# Secondary thiamine-phosphate synthase enzyme and an antibody Fv: a substitution-by-substitution account

The target was a bacterial secondary thiamine-phosphate synthase enzyme.

Target sequence: MLRQATQRLDIATQGRGLIAFTDSVRNWLHGEHFTTGLLTVFCRHTSASLLIQENADPDVCRDLIRFFDVIAPEDETRYIHRAEGPDDMPAHIRSALTATQLSIPIVEGRLVLGTWQGLYLFEHRRAPHRREIVLHVIGE

Starting antibody, heavy-chain and light-chain variable domains: VH: QVQLQESGPGLVKPSETLSLTCTVSGGSVRSAILSWIRQPPGKGLEWIGYIQTIGTENYNPSLRSRVTISVDTSKNQFSLKLSSVTAADTAVYYCAREYYGYDNDEPPEYIWGQGTMVTVSS VL: DIQMTQSPSSLSASVGDRVTITCQASQDVKLWLNWYQQKPGKAPKLLIYDASKLQTGVPSRFSGSGSGTDFTFTISSLQPEDIATYYCQQGNPGIYTFGLGTKVDIK

Every structure and binding outcome below was computed, not measured, so experiments might show something different.

## 1. Heavy-chain I54→L and light-chain G91→E

Computationally, the binder carrying heavy-chain I54→L and light-chain G91→E bound comparably to the template, which was kept. In CDR-H2, I54 had lain against target Q7, L9, S24 and W28; L54 kept its backbone H-bond to Q7 but touched only L9 and S24. In CDR-L3, E91 kept the backbone H-bond to target H33 and added side-chain contact with it. Heavy-chain S31 and T56 lost contacts with the target, while D103 and N104 gained some. Gains and losses may simply have offset each other.

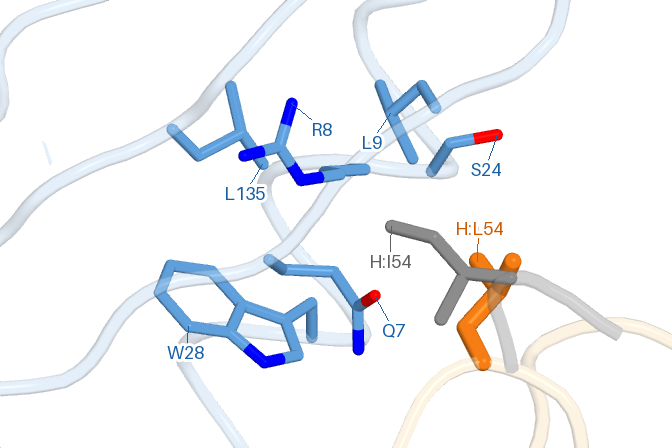
Close-up of heavy-chain I54→L near target Q7, L9, S24 and W28, with the old side chain gray, the new one orange and the target's residues blue. Here and below, any dashes link polar atoms that lie close in one sampled model; only those that persist from model to model count as bonds in the text.

## 2. Heavy-chain T56→S and light-chain P93→Y

The predicted effect of heavy-chain T56→S with light-chain P93→Y on binding was favorable, and this variant became the new template. In CDR-H2, T56 had made an H-bond to target Q7; S56 lost it and sat only loosely near Q7, W28 and E32. In CDR-L3, residue 93 rested against target R3 both before and after. Elsewhere, heavy-chain Y50 gained an H-bond to the backbone of target G31. The contacts of the two substituted residues do not explain the improvement.

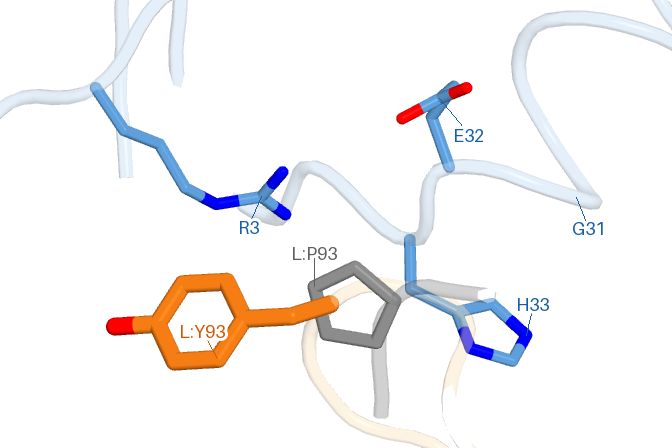
Close-up of light-chain P93→Y, with target R3, G31, E32 and H33.

## 3. Heavy-chain Y100→E and light-chain K30→N

Variant heavy-chain Y100→E with light-chain K30→N was annotated by the model as strongly affinity-lowering, so the template stayed. In CDR-H3, Y100 had packed against target R26 and H30, with an H-bond to H30 and a backbone H-bond to N27. In CDR-L1, K30 had lain against target E140. The model did not settle on a placement for the variant, so its new contacts cannot be described. Glutamate's negative charge might have suited R26, but it lacks tyrosine's aromatic ring, a plausible part of the loss.

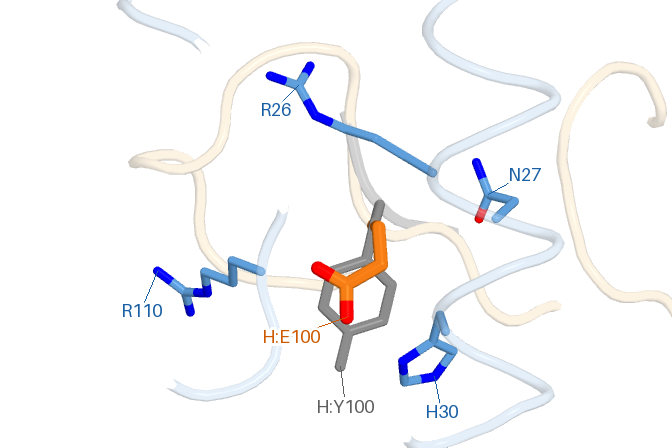
Close-up of heavy-chain Y100→E, with target R26, N27, H30 and R110.

## 4. Heavy-chain Y99→D and heavy-chain N104→D

This binder carrying heavy-chain Y99→D and N104→D was predicted to underperform the template by a wide margin, and was not carried forward. Both residues belong to CDR-H3. Y99 had made an H-bond to target D23 and packed against N27, both on a helix. N104 had rested on target R110 and made an H-bond to the backbone of L111. No reliable placement emerged for the variant. An aspartate at 99 would probably have set one negative charge near another, that of D23.

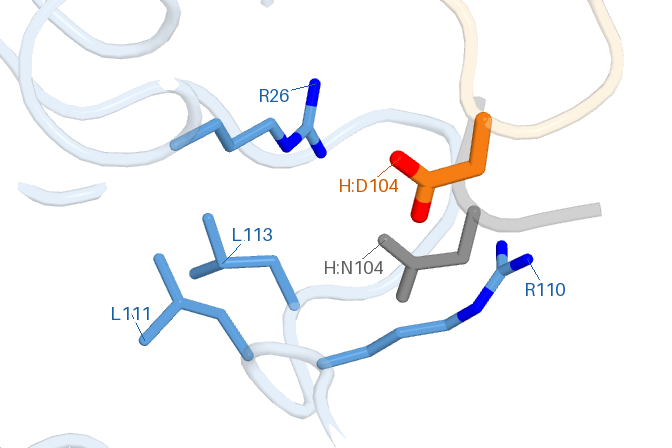
Close-up of heavy-chain N104→D, with target R26, R110, L111 and L113.

## 5. Heavy-chain I54→V, heavy-chain Y99→F and light-chain G91→V

Applied to this binder, heavy-chain I54→V and Y99→F with light-chain G91→V were together predicted to be severely detrimental to binding, and the template was retained. I54 had covered target Q7, L9 and W28, Y99 had held its H-bond to D23, and light-chain G91 had made a backbone H-bond to H33. The variant's own pose was too uncertain to read. Phenylalanine keeps the ring of Y99 but has no hydroxyl, so losing the H-bond to D23 may have contributed; the three substitutions cannot be separated.

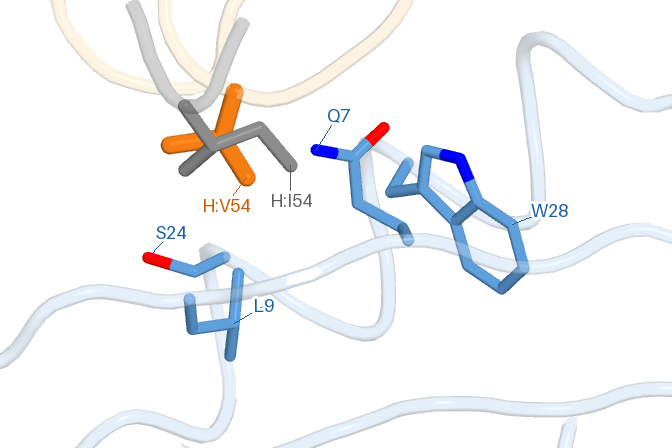
Close-up of heavy-chain I54→V, with target Q7, L9, S24 and W28.

## 6. Heavy-chain Y99→I and heavy-chain Y100→G

Heavy-chain Y99→I with Y100→G was probably a much worse binder, according to the prediction, and the template did not change. These neighbors in CDR-H3 had served different parts of the target helix: Y99 reached D23 and N27, while Y100 lay against R26 and H30 and bonded to N27 and H30. The variant gave no dependable interface. The pair removed both aromatic rings and both hydroxyls, which probably stripped away much of the loop's contact, though the shares of the two are unknown.

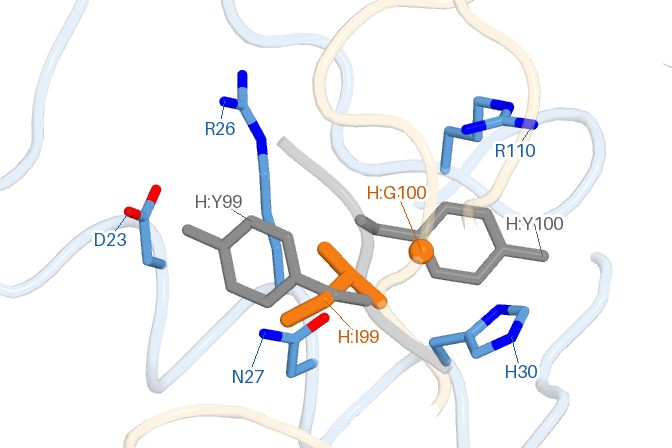
Close-up of heavy-chain Y99→I and Y100→G, with target D23, R26, N27, H30 and R110.

## 7. Heavy-chain G55→S and light-chain Y96→F

Computationally, the binder carrying heavy-chain G55→S and light-chain Y96→F bound far less favorably than the template, which remained in place. In CDR-H2, G55 had made only slight contact with target Q7. In CDR-L3, Y96 had packed against target H33, with no H-bond to the target. Again, the model offered no trustworthy placement. Both substitutions look mild, and the earlier contacts do not explain so large a predicted loss.

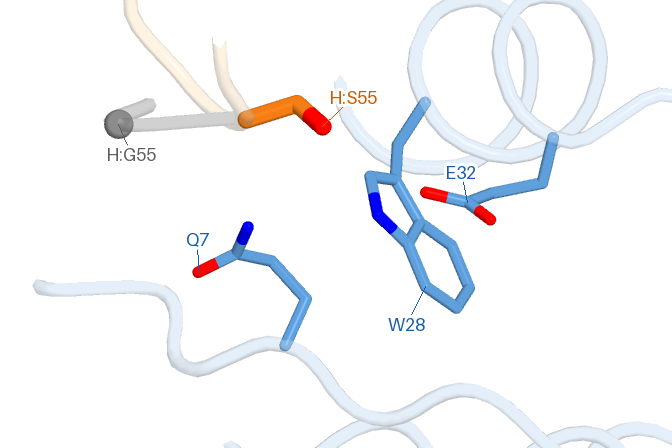
Close-up of heavy-chain G55→S, with target Q7, W28 and E32.

## 8. Heavy-chain Y100→H, heavy-chain Y102→W and light-chain Y93→W

The predicted effect of heavy-chain Y100→H and Y102→W with light-chain Y93→W on binding was strongly detrimental, and the template was kept. Y100 had the same contacts with target R26, N27 and H30 as before. Y102, also in CDR-H3, had contributed a backbone H-bond to R26, and light-chain Y93 had lain against R3. The variant's pose was unresolved. Histidine keeps a ring, but a smaller one than tyrosine's, which may have left R26 and H30 less well covered.

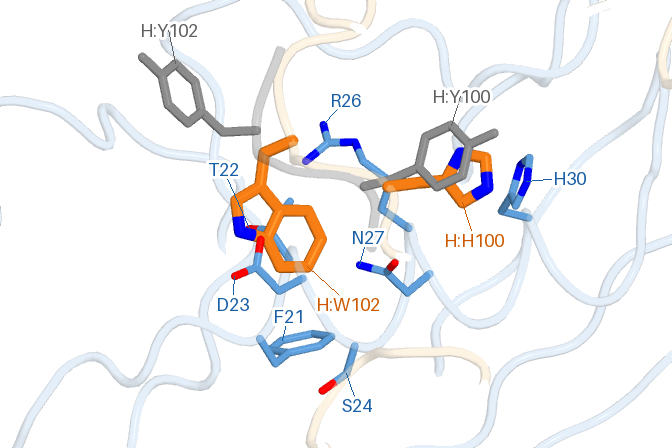
Close-up of heavy-chain Y100→H and Y102→W, laid onto the earlier design's pose, with target D23, R26, N27 and H30.

## 9. Heavy-chain I54→V and heavy-chain Y102→L

Variant heavy-chain I54→V with Y102→L was annotated by the model as affinity-lowering, a plain rather than a drastic drop, and the template stayed. V54 still touched target Q7 and L9 but lost W28 and the backbone H-bond to Q7. L102 kept its backbone H-bond to R26 and gained contact with T22 and D23. Light-chain Y93 also came away from R3. Valine is smaller than isoleucine, so poorer coverage of W28 may have mattered.

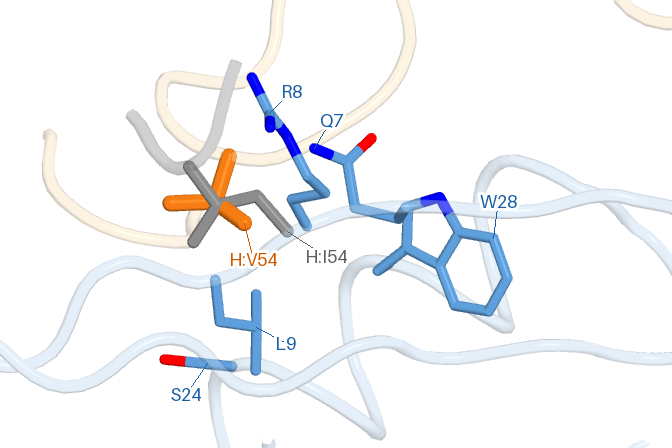
Close-up of heavy-chain I54→V, with target Q7, L9, S24 and W28.

## 10. Heavy-chain S31→G, heavy-chain I33→L and heavy-chain N104→D

This binder carrying heavy-chain S31→G, I33→L and N104→D was predicted to underperform the template badly, and was set aside. In CDR-H1, S31 had packed against target D23, whereas the binder's new G31 only grazed N27. L33 gained contact with target N27 and G31 while keeping H30. D104 formed a salt bridge with target R26 but gave up R110 and the H-bond to the backbone of L111. The new charge pairing apparently did not make up for the contacts lost.

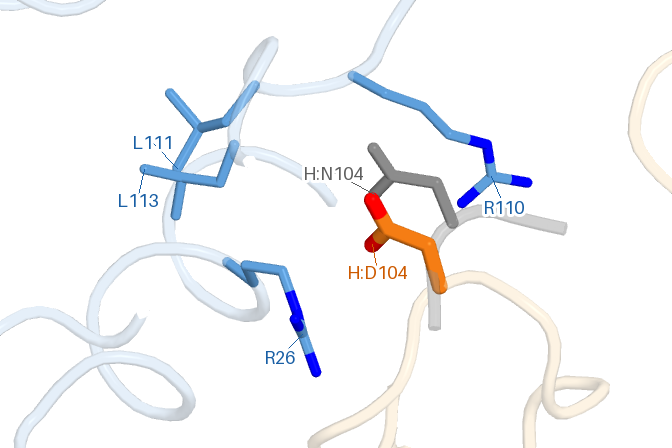
Close-up of heavy-chain N104→D, with target R26, R110, L111 and L113.

## 11. Heavy-chain Y99→D and light-chain K30→Y

Applied to this binder, heavy-chain Y99→D and light-chain K30→Y were predicted to be highly detrimental to binding the target, so the template was unchanged. Y99 had provided the H-bond to target D23 and contact with N27, and light-chain K30 had lain against E140. No confident arrangement of the variant was found. Charge offers one reading of both changes: aspartate would face the like-charged D23, and tyrosine lacks the positive charge that suits E140.

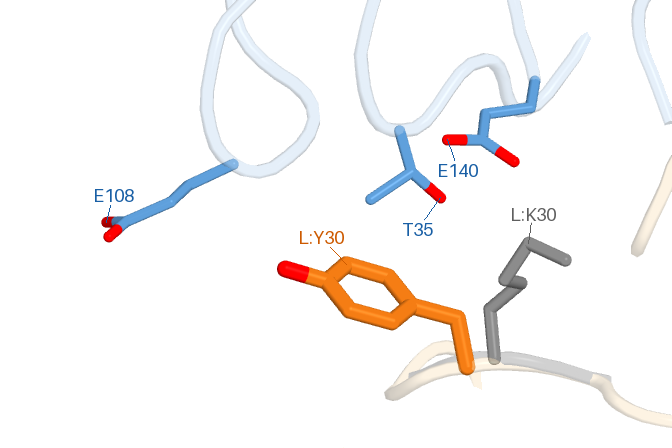
Close-up of light-chain K30→Y, laid onto the earlier design's pose, with target T35, E108 and E140.

## 12. Heavy-chain Y99→W and heavy-chain Y100→F

Heavy-chain Y99→W with Y100→F was probably a much worse binder, again by prediction, and the template held. Here the interface could be read. W99 packed against target D23 and N27 but no longer made an H-bond to D23. F100 kept its backbone H-bond to N27 and its contact with H30, and reached R110, but lost R26 and the H-bond to H30. With aromatic rings still present at both positions, the missing hydroxyls are a reasonable suspect.

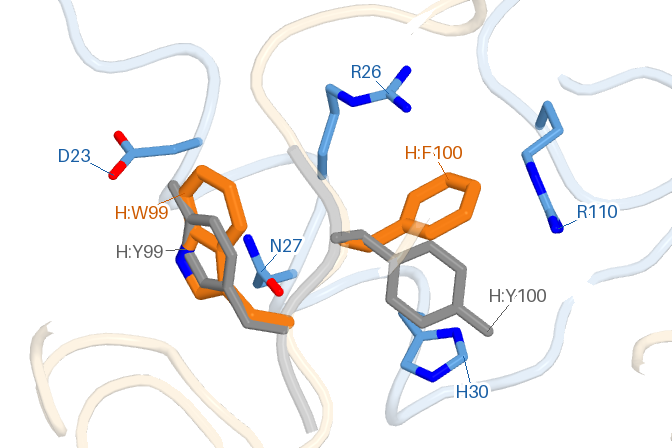
Close-up of heavy-chain Y99→W and Y100→F, with target D23, R26, N27, H30 and R110.

## 13. Heavy-chain S56→K, heavy-chain D103→S and light-chain Y93→P

Computationally, the binder carrying heavy-chain S56→K and D103→S with light-chain Y93→P bound favorably compared with the template, and it became the new one. K56 packed against target W28 and formed a salt bridge with E32, where S56 had made only loose contact. S103 gained a backbone H-bond to R26. Light-chain P93, the starting residue restored, still rested on R3. Heavy-chain Y50 lost its contacts with G31. Opposite charges at K56 and E32 probably helped, but the substitutions were not tested apart.

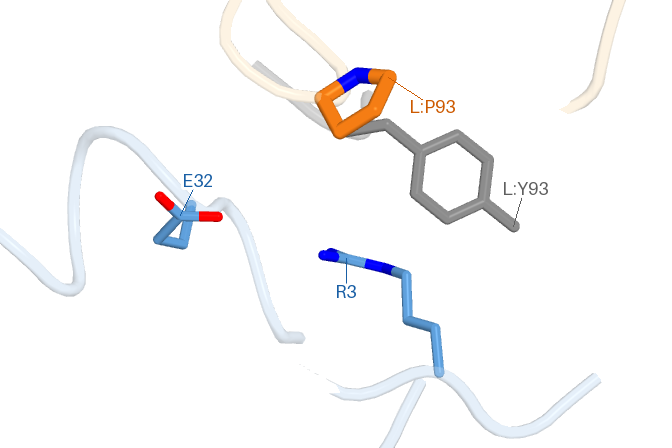
Close-up of light-chain Y93→P, with target R3 and E32.

## 14. Heavy-chain S31→D and heavy-chain Y110→H

The predicted effect of heavy-chain S31→D with Y110→H on binding was favorable, and this variant replaced the template. D31 kept the H-bond to target S24 and the contact with D23, and now packed against S24 too. In CDR-H3, Y110 had made an H-bond to target H30, while H110 had no steady contact. Y50 regained its H-bond to the backbone of G31. The closer fit at S24 may have helped; charge does not explain the gain, since D31 lies beside the like-charged D23.

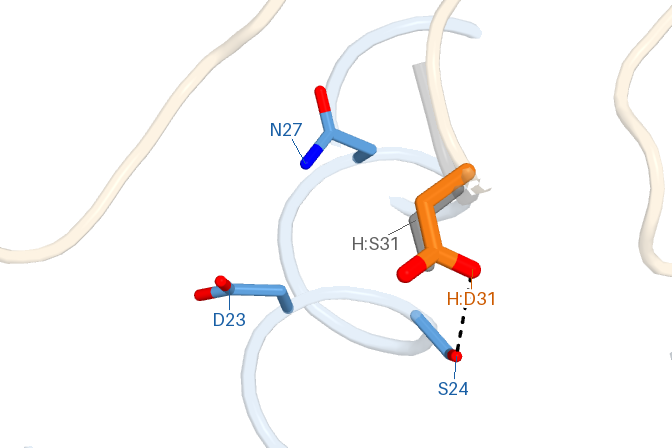
Close-up of heavy-chain S31→D, with target D23, S24 and N27.

## 15. Heavy-chain I33→Q, heavy-chain Y99→I and light-chain G94→A

Variant heavy-chain I33→Q and Y99→I with light-chain G94→A was annotated by the model as strongly affinity-lowering, and the template stood. I33 had only light contact with target N27, H30 and G31, and light-chain G94 only brushed G31. Y99 had more to lose: its H-bond to D23 and its packing on D23 and N27. The variant's placement was not reliable. Isoleucine cannot make a side-chain H-bond, a likely part of the loss.

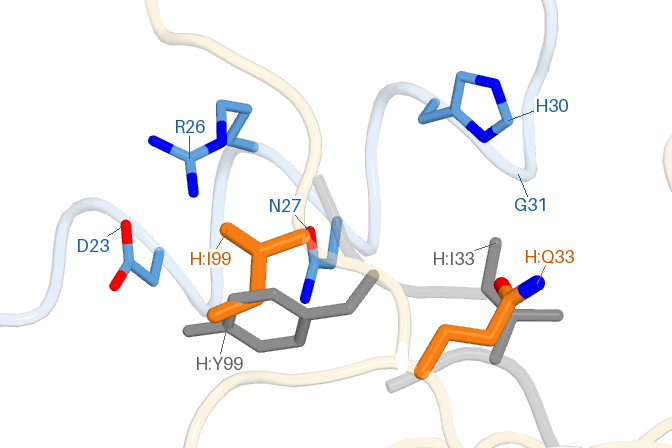
Close-up of heavy-chain I33→Q and Y99→I, with target D23, R26, N27, H30 and G31.

## The final design

The overall best was the variant from section 14, predicted to bind far better than the starting antibody. It differed from the start by heavy-chain S31→D, T56→K, D103→S and Y110→H.

Final design, heavy-chain and light-chain variable domains: VH: QVQLQESGPGLVKPSETLSLTCTVSGGSVRDAILSWIRQPPGKGLEWIGYIQTIGKENYNPSLRSRVTISVDTSKNQFSLKLSSVTAADTAVYYCAREYYGYSNDEPPEHIWGQGTMVTVSS VL: DIQMTQSPSSLSASVGDRVTITCQASQDVKLWLNWYQQKPGKAPKLLIYDASKLQTGVPSRFSGSGSGTDFTFTISSLQPEDIATYYCQQGNPGIYTFGLGTKVDIK

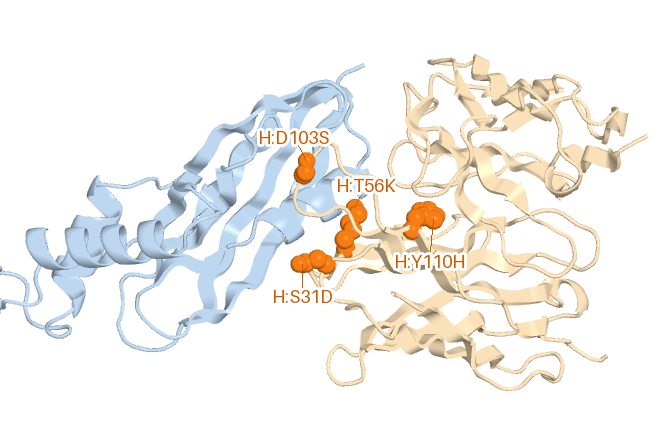
The whole final complex, with the target pale blue, the binder pale orange, and the side chains that differ from the start as orange spheres.

## What this target wants from a binder

The predictions favor a heavy chain that grips the target helix running from D23 to E32. Heavy-chain Y99 and Y100 appear central. Each wants an aromatic ring together with a hydroxyl, Y99 for D23 and N27, Y100 for R26, N27 and H30. Every variant that changed either one fell far, although always with another substitution present. Aspartate at 99, facing D23, is best avoided.

In CDR-H2, position 54 favors a branched, greasy side chain over Q7, L9 and W28. Leucine came out even in company, while valine appeared only in losing variants. Position 56 favors lysine, which can pair with E32. In CDR-H1, aspartate at 31 is favored beside S24, with the caveat that it arrived alongside Y110→H. Asparagine at heavy-chain 104 looks worth keeping for R110 and L111, since both variants with aspartate there did badly, again in company.

On the light chain, W32, G91 and Y96 gather around H33, and D50 forms a salt bridge with R110. K53 lies close to R110 with the same charge, so adding more positive charge there is unattractive. K30 suits E140, though its replacements were tested only beside CDR-H3 changes. Position 93 accepted either proline or tyrosine against R3.